Designing a small helical binder for a protein tyrosine phosphatase

The target is a protein tyrosine phosphatase from the PVC group of bacteria, possibly a single domain of it.

Target sequence: MKSILFVCTGNTCRSPMAEALFRHRIGEEANWNAASAGIYAASGEPASDNAIEALRELEIDLANHQSQPLTTNLVKGADLIVAMTESHQSHIVGSFPEVEHKVFLIKSFGTSKVPADISDPFGGSLNTYERTRDEIDRALSDLILFIRTGKP

Starting binder, 65 residues: MSLEELKREFFRKLFREKGLENPFENVRKLIKEFLEEYGIDKKEFPPGSMDKFIEIFEEVLREFQ

Predicted complex (target, then binder):
């Protein structure tokens, strides 16, 4: 069993959606566990209402998400750490330099030389969250292909 | 005063009052405190606001180091 950890700022918007979308797409037989955490997160906060609603449109239930801070135990236990933005990646590597080799930008699994960040939906409408959800889902396609085929 | 200047003032005050180590626990609560302190309607806080808020926080933190 391998583990993947998605990381954003508050663990209420982007990384909960990434965790849930990954789990939904990879399926139960894939030998991968998904989790998410936030660099500046409290424990036990729900995902934002718009994140919950955006995923409900895909029949994915995010209503029981509970936020958690990025901790040493989570970082050490993950086989892959996937950051939503370059800023998140830099923060993770700065805080835990020993794990740099397993920290990737979510959009870095495609062919782009300069992968873009996942848009920050905070403060936005449901439509904004839907756009961010779709960005994440597209990026997950390349990540999942990498996991399934791109061994070492 | 622009929103960016208000954020910088807010963070400088935060660091003076709380120090540089773990000055807050929760970014959502800190944004709420910022909006309340300056009487800012959250409708004036556009999409992308969390990343920008943290970017400015980290810039101000570097000024103290």
């Amino acid at each position: 069993m391998k583990s993947i950890l998605f990381v954003c700022t508050g663990n209420t918007c982007r990384s909960p959606m990434a965790e849930a979308l990954f789990r939904h797409r990879i399926g139960e037989e894939a030998n991968w566990n998904a989790a998410s955490a936030g660099i500046y997160a409290a424990s036990g906060e729900p995902a934002s209402d718009n994140a919950i609603e955006a995923l409900r449109e895909l029949e994915i239930d995010l209503a029981n998400h509970q936020s958690q801070p990025l901790t040493t135990n989570l970082v050490k236990g993950a086989d892959l750490i996937v950051a939503m933005t370059e800023s998140h990646q830099s923060h993770i590597v700065g805080s835990f330099p020993e794990v740099e080799h397993k920290v990737f930008l979510i959009k870095s699994f495609g062919t782009s030389k300069v992968p873009a960040d996942i848009s920050d939906p905070f403060g936005g409408s449901l439509n904004t969250y839907e756009r961010t959800r779709d960005e994440i889902d597209r990026a997950l396609s390349d990540l999942i292909l990498f996991i399934r085929t791109g061994k070492p | 005063m622009s929103l960016e200047e208000l954020k910088r003032e807010f963070f400088r005050k935060l660091f003076r009052e709380k120090g540089l180590e773990n000055p807050f626990e929760n970014v959502r609560k800190l944004i709420k405190e910022f909006l309340e302190e300056y009487g800012i309607d959250k409708k004036e806080f556009p999409p992308g606001s969390m990343d920008k808020f943290i970017e400015i926080f980290e810039e101000v933190l570097r000024e103290f180091q």

The site is mostly loops, comprising target residues T9, G10, T12, Y40 to A42, E45 and D120 to G124, with R14 and T128 on helices. The binder meets it with its second and third helices and the loops leading into them. All structures and binding effects described here are computed predictions, not laboratory measurements.

Each trial mutates the template, meaning the best design so far, and its mutations are dropped unless the variant replaces it. Residues below belong to the binder unless marked as the target's.

Trial 1. True or false: V27N+P47N+S49N+M50A would outperform the starting template.

Result: False, it is predicted to bind far worse. In the template, V27 and M50 rest against target T9, M50 also meets target F122, and P47 lies on target G124 and T128. The variant cannot be placed reliably, perhaps because it gives up so much nonpolar surface.

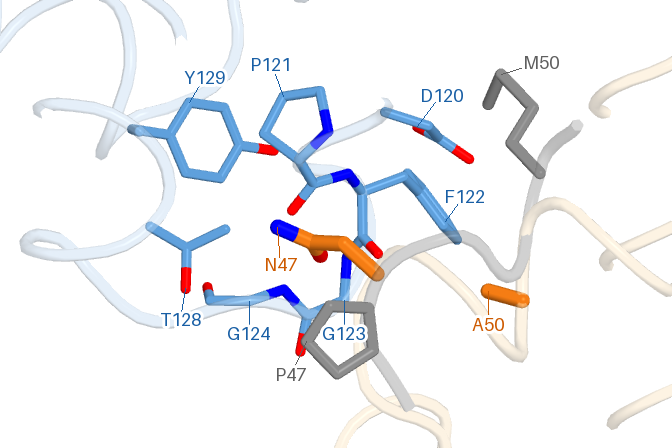
P47N and M50A overlaid on the template's pose near target D120, F122 and T128, with old side chains gray, new ones orange and target residues blue. The close-ups each come from a single predicted structure, whose polar contacts are dashed; a bond that most other predictions lack is treated as absent in the text.

Trial 2. Does F24I+E25Q+F45W+D51K compromise recognition of the target?

Result: Yes, predicted recognition suffers greatly. D51, near the start of helix 3, forms a salt bridge with target R14. Lysine would turn that attraction into repulsion, a plausible cause, although the new contacts are uncertain and three other residues change too.

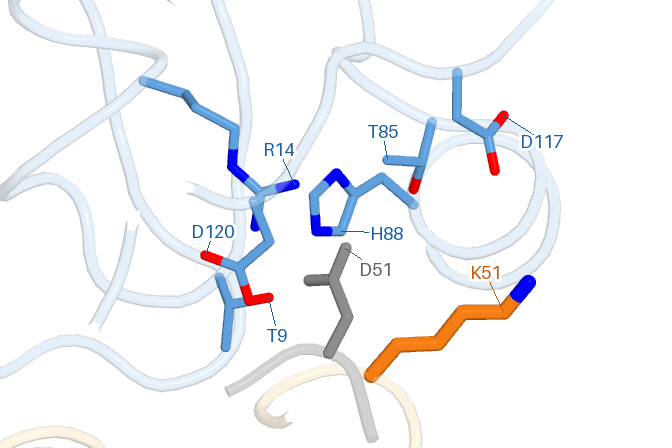
D51K beside target T9, R14 and D120.

Trial 3. Does F24T+V27S+F45Y+M50K leave affinity intact?

Result: No, predicted affinity drops sharply. Between them, the original side chains cover target Y40, T9 and F122. Every replacement is more polar, which probably makes burial there costlier, and no dependable binding arrangement emerges.

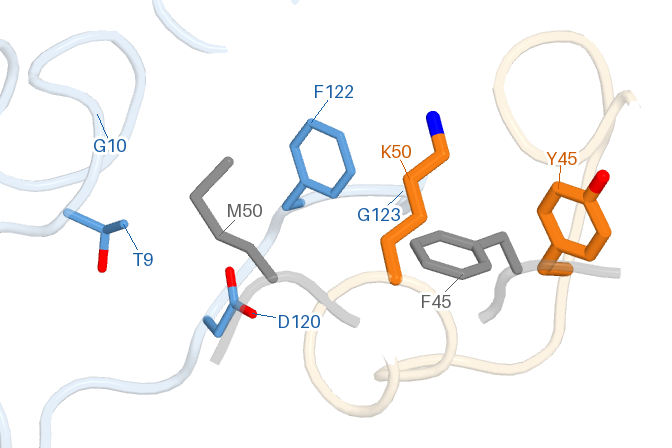
M50K and F45Y overlaid on the template's pose near target T9, D120 and F122.

Trial 4. True or false: N26D+R28V+F57L+E58A would bind better than the template.

Result: False, it is expected to fall far short. N26 and R28 originally touch target A42 and T12, while F57 leans on target Y40 and E58 hydrogen-bonds to it. Alanine cannot make that bond, but with the variant's position unresolved, the cause stays open.

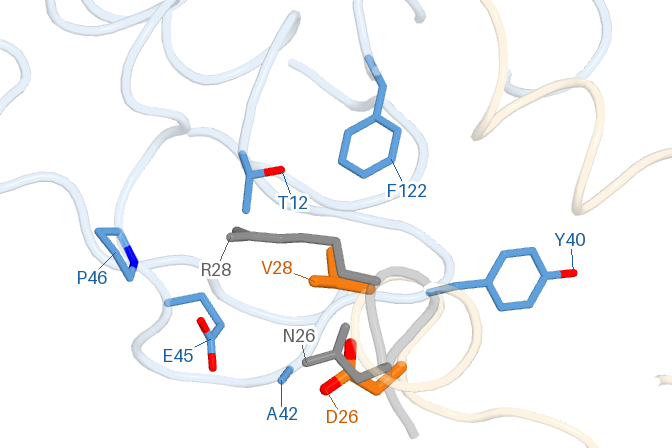
N26D and R28V near target T12, A42 and E45.

Trial 5. Does R28N+F45L+D51I+E58W compromise recognition?

Result: Yes, modelled recognition is severely compromised. Isoleucine cannot replace the charge that D51 offers target R14, and tryptophan puts a bulky ring where E58 bonds to target Y40. Either could matter, though there is no trustworthy complex to inspect.

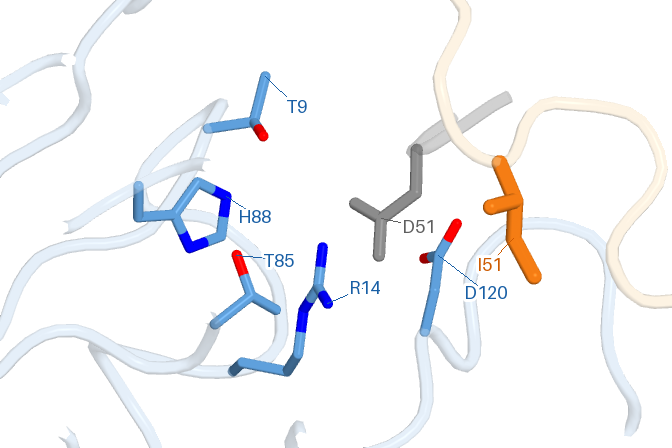
D51I overlaid on the template's pose near target R14 and D120.

Trial 6. Is affinity intact after N26Y+F45Y+P47H+E58Q?

Result: No, computed affinity falls steeply. Three loop residues that lie against target A42, F122 and G124 all grow larger. Crowding is one possible reason why the variant finds no clear seat.

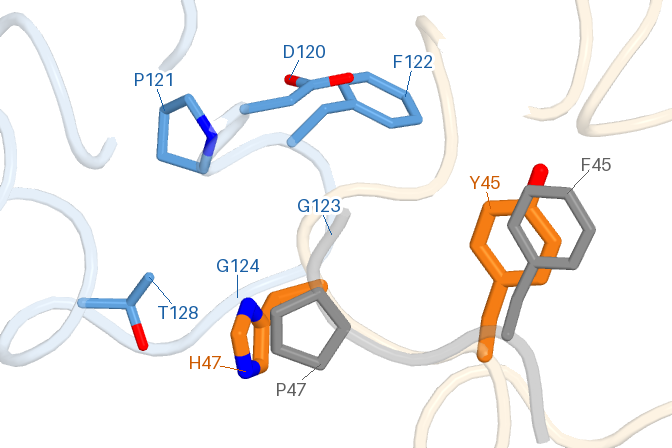
P47H and F45Y near target F122, G124 and T128.

Trial 7. True or false: I31W+M50R+D51E+E58Y would outperform the template.

Result: False, predicted binding is much weaker, with no settled geometry. I31 and M50 both contact target F122, where a large tryptophan and a charged arginine may fit poorly. Keeping a negative charge at 51 is not enough to preserve binding in this combination.

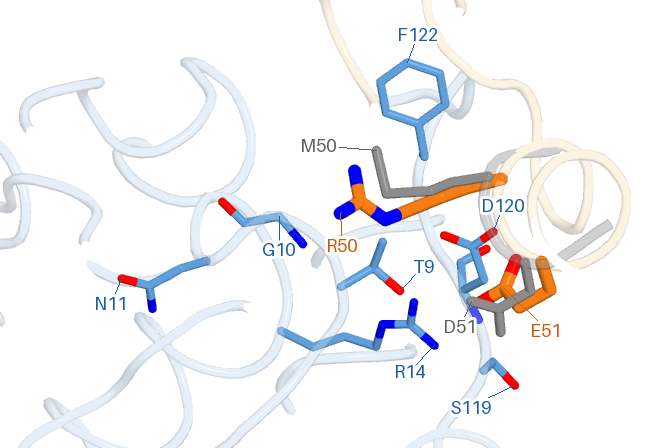
D51E and M50R overlaid on the template's pose near target R14, D120 and F122.

Trial 8. Does K29R+F45A+M50R+D51E impair recognition?

Result: Yes, it is predicted to do so badly. K29 has no lasting contact to lose, but F45 and M50 both sit against target F122. The new contacts are unknown, though shrinking one partner and charging another could undo this hydrophobic cluster.

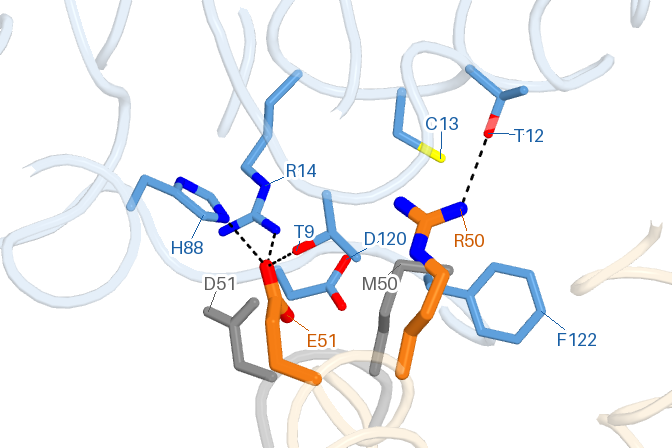
D51E and M50R near target T9, R14, D120 and F122.

Trial 9. Does F24L+E25T+K42M+P47A leave affinity unchanged?

Result: No, predicted affinity increases, and this variant becomes the template. M42 reaches target F122, whereas K42 has no stable contact, and methionine's flexible nonpolar chain suits an aromatic ring. L24 keeps the contact with target Y40, and T25 stays as peripheral as E25.

A47 only grazes the target loop on which proline rested. Elsewhere, S49 gains a backbone hydrogen bond with target F122, and F57 loses contact with target Y40. Closer engagement of target F122 may explain the gain, but no single mutation can be credited.

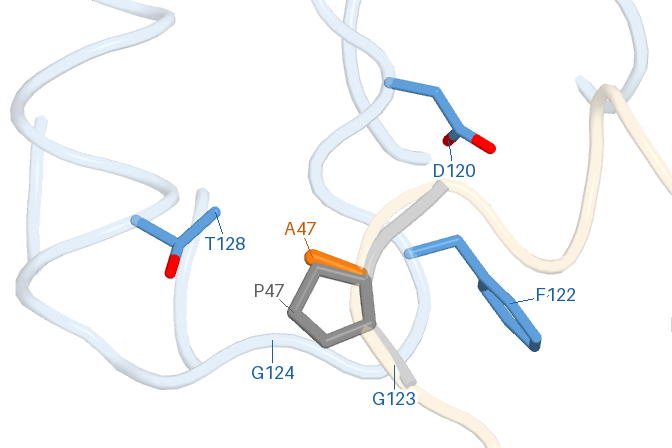
P47A near target F122, G124 and T128.

Trial 10. True or false: G48Q+M50S+I54V+E58D would outperform the new template.

Result: False, it is predicted to underperform by a wide margin. M50 and I54 together cover target T9, Y40 and F122, and the G48 backbone bonds to target D120 and F122. Shorter side chains and the loss of glycine's flexibility may explain why no convincing fit appears.

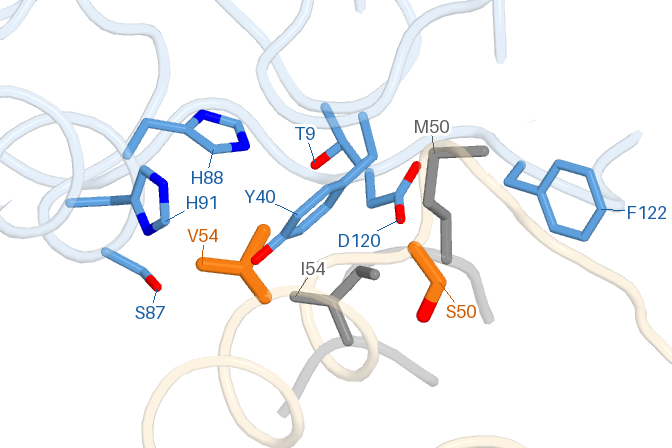
I54V and M50S near target T9, Y40 and F122.

Trial 11. Does T25M+R28K+F45Y+M50E compromise recognition?

Result: Yes, computed recognition is far poorer. E50 keeps methionine's contacts and adds a salt bridge to target R14, but brings negative charge close to target D120. K28 still touches target T12 but lacks the bridge that R28 makes to target E45 in this template. Y45 slips off target F122, and M25 remains marginal.

L24 and V27 also stop packing against target Y40, and S49 loses its bond to target D120. One new salt bridge apparently cannot pay for these losses.

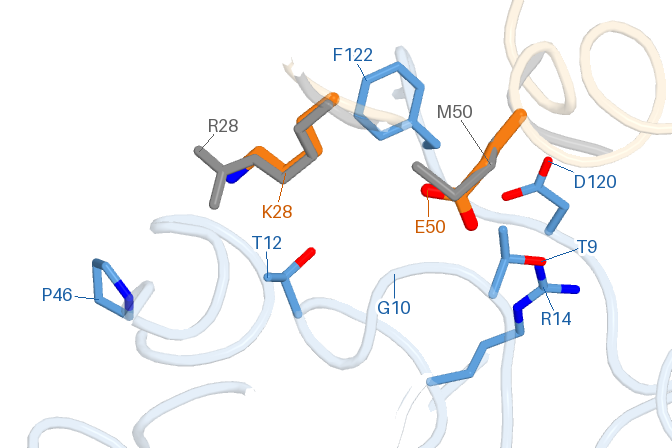
M50E and R28K near target T12, R14, D120 and F122.

Trial 12. Does L24F+R28N+S49Y+D51R leave affinity intact?

Result: No, predicted affinity plunges, and the binder's placement is unclear. Both salt bridges are probably lost, since N28 has no charge to offer target E45 and R51 would repel target R14.

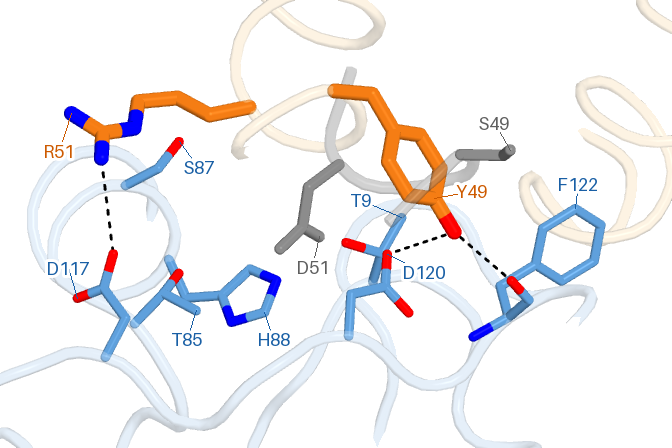
D51R and S49Y near target T9, D120 and F122.

Trial 13. True or false: N26A+G48P+I54A+E58M would bind better than the template.

Result: False, modelled binding is far worse. Proline restricts the backbone and lacks an amide hydrogen, so it may disrupt the bonds from G48 to target D120 and F122. Alanine also removes most of the I54 side chain that meets target T9 and Y40. No reliable structure confirms either idea.

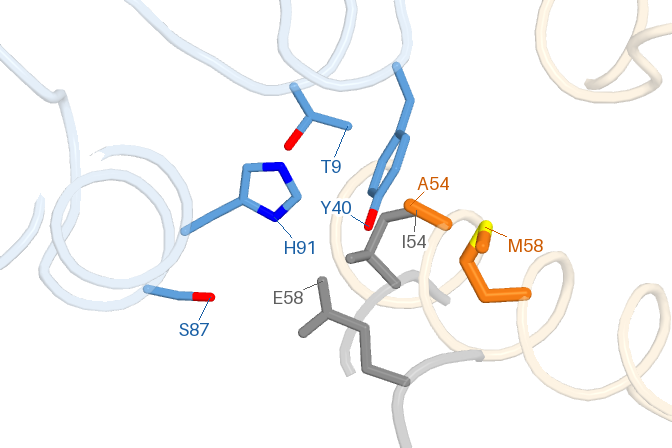
I54A and E58M near target T9 and Y40.

Trial 14. Does T25M+R28K+F45Y+P46F harm recognition?

Result: Yes, the predicted harm is large, and the new contacts are undetermined. T25 and P46 only skim the target, while R28 and F45 engage target E45 and F122. Three mutations recur from trial 11, this time with M50 retained, so M50E need not be the sole cause of that earlier loss.

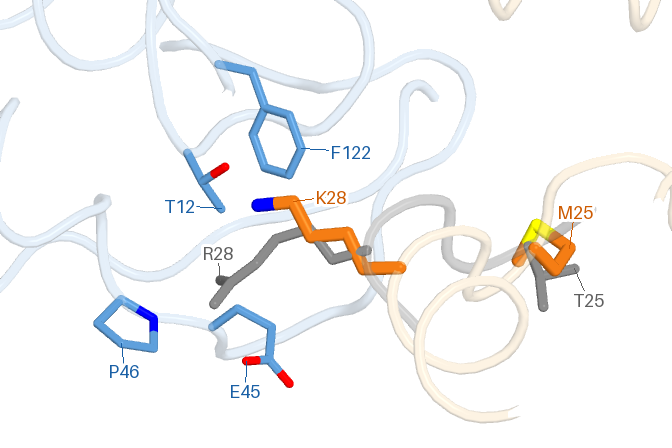
R28K and T25M overlaid on the template's pose near target T12 and E45.

Trial 15. Is affinity preserved with R28W+G48Y+S49L+D51Y?

Result: No, expected affinity drops heavily. G48, S49 and D51 hold target D120 through backbone hydrogen bonds, a close approach that bulky replacements may obstruct. Both salt-bridging side chains also disappear, and the variant has no well-defined position.

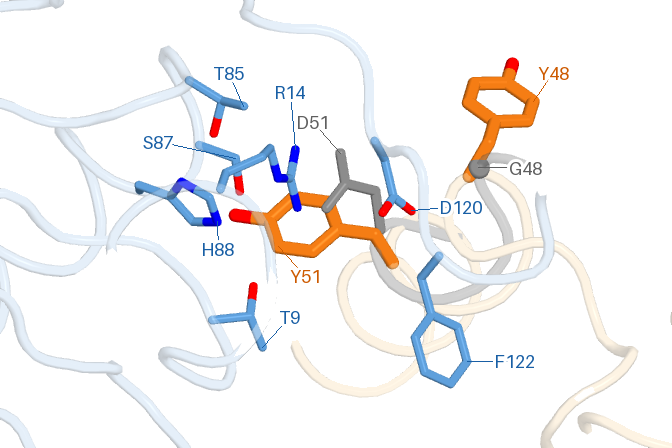
D51Y and G48Y overlaid on the template's pose near target R14, D120 and F122.

Trial 16. True or false: N26A+R28K+M50E+I54A would outperform the template.

Result: False, it is computed to bind much less well. Unlike trial 11, this M50E variant yields no credible complex. Trimming N26 and I54 may remove support at target A42, T9 and Y40, on top of placing an acid near target D120.

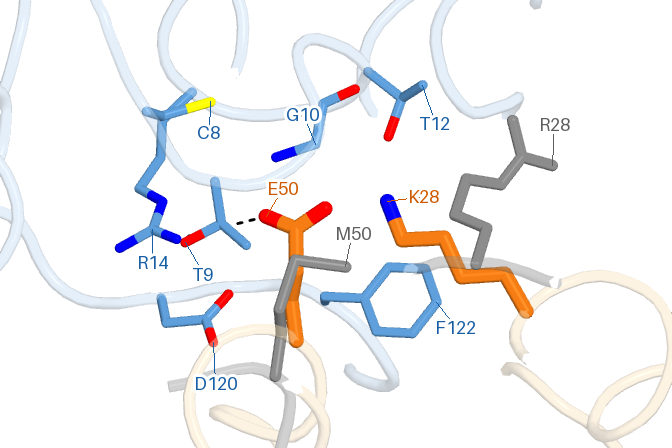
M50E and R28K near target T9, T12, R14 and D120.

Trial 17. Does L20M+L24F+P46F+I54A compromise recognition?

Result: Yes, predicted recognition deteriorates greatly. L20 and P46 make little or no contact, and phenylalanine at 24 meets target Y40 in the starting design. Suspicion therefore falls on losing I54 against target T9 and Y40, although P46F could distort its loop and the new geometry is uncertain.

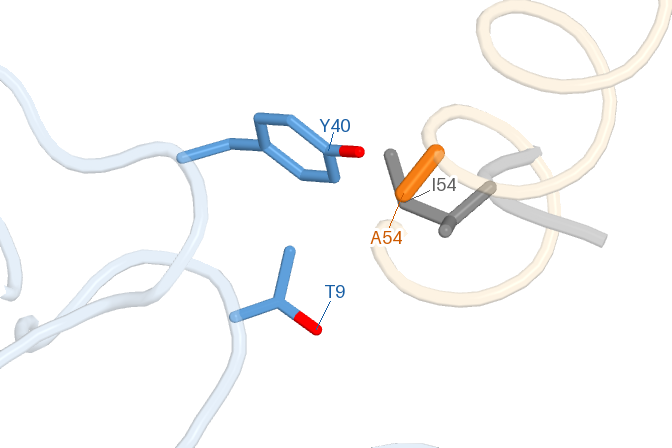
I54A beside target T9 and Y40.

Trial 18. Does F45V+A47D+D51A+E58L leave affinity intact?

Result: No, modelled affinity is far lower, with no secure placement. A51 cannot pair with target R14, the L58 side chain cannot hydrogen-bond to target Y40, and D47 adds an acid near target D120. Any of these could contribute.

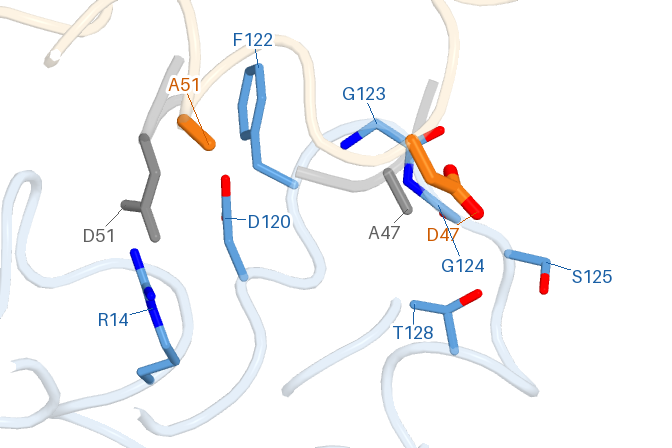
D51A and A47D overlaid on the template's pose near target R14, D120 and G124.

Trial 19. True or false: R28Q+K32R+E36K+F45L would outperform the template.

Result: True, it is predicted to bind better and becomes the template. Q28 gives up the salt bridge to target E45 but still touches that residue, and it gains a hydrogen bond to target T12. One helical turn along, R32 takes over the bridge, where K32 has no persistent contact. This division of labor may underlie the improvement.

Position 36 still makes no regular contact, and L45 merely brushes target F122 and G123. The phenylalanine at 45 is thus dispensable here, perhaps because M42 also covers target F122.

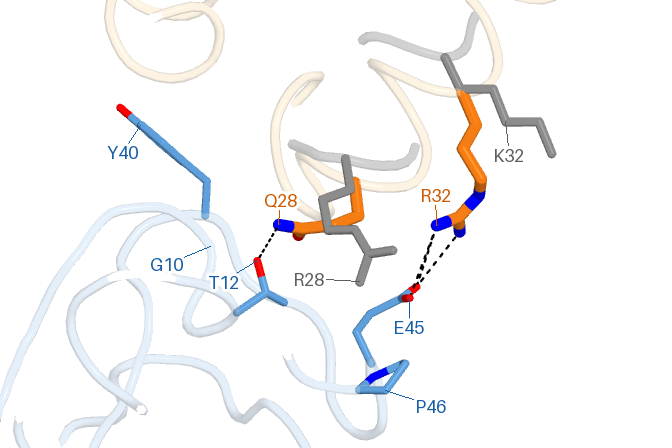
R28Q and K32R near target T12 and E45.

The best design overall carries F24L+E25T+K42M+P47A from trial 9 and R28Q+K32R+E36K+F45L from trial 19. It is predicted to bind far better than the start, with a confidently modelled interface.

Final sequence: MSLEELKREFFRKLFREKGLENPLTNVQKLIREFLKEYGIDMKELPAGSMDKFIEIFEEVLREFQ

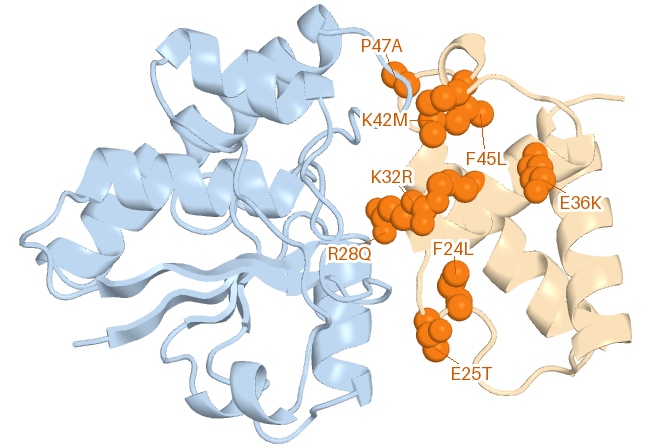
The final complex, with the target pale blue, the binder pale orange and side chains that differ from the start as orange spheres.

What does this target want from a binder? The predictions favor nonpolar side chains around three target residues: I31, M42 and M50 on target F122, M50 and I54 on target T9, and L24, V27 and I54 on target Y40. They also favor small residues at 48 and 49, within a stretch from G48 to D51 whose backbone bonds to target D120 and F122. The preferred polar partners are aspartate at 51 for target R14, glutamine at 28 for target T12 and arginine at 32 for target E45, with N26 resting on target A42.

The predictions disfavor combinations that charge or shrink M50, shorten I54, replace D51, make V27 polar or enlarge G48 and S49. Because every trial changes four residues together, each of these single-position preferences remains an inference.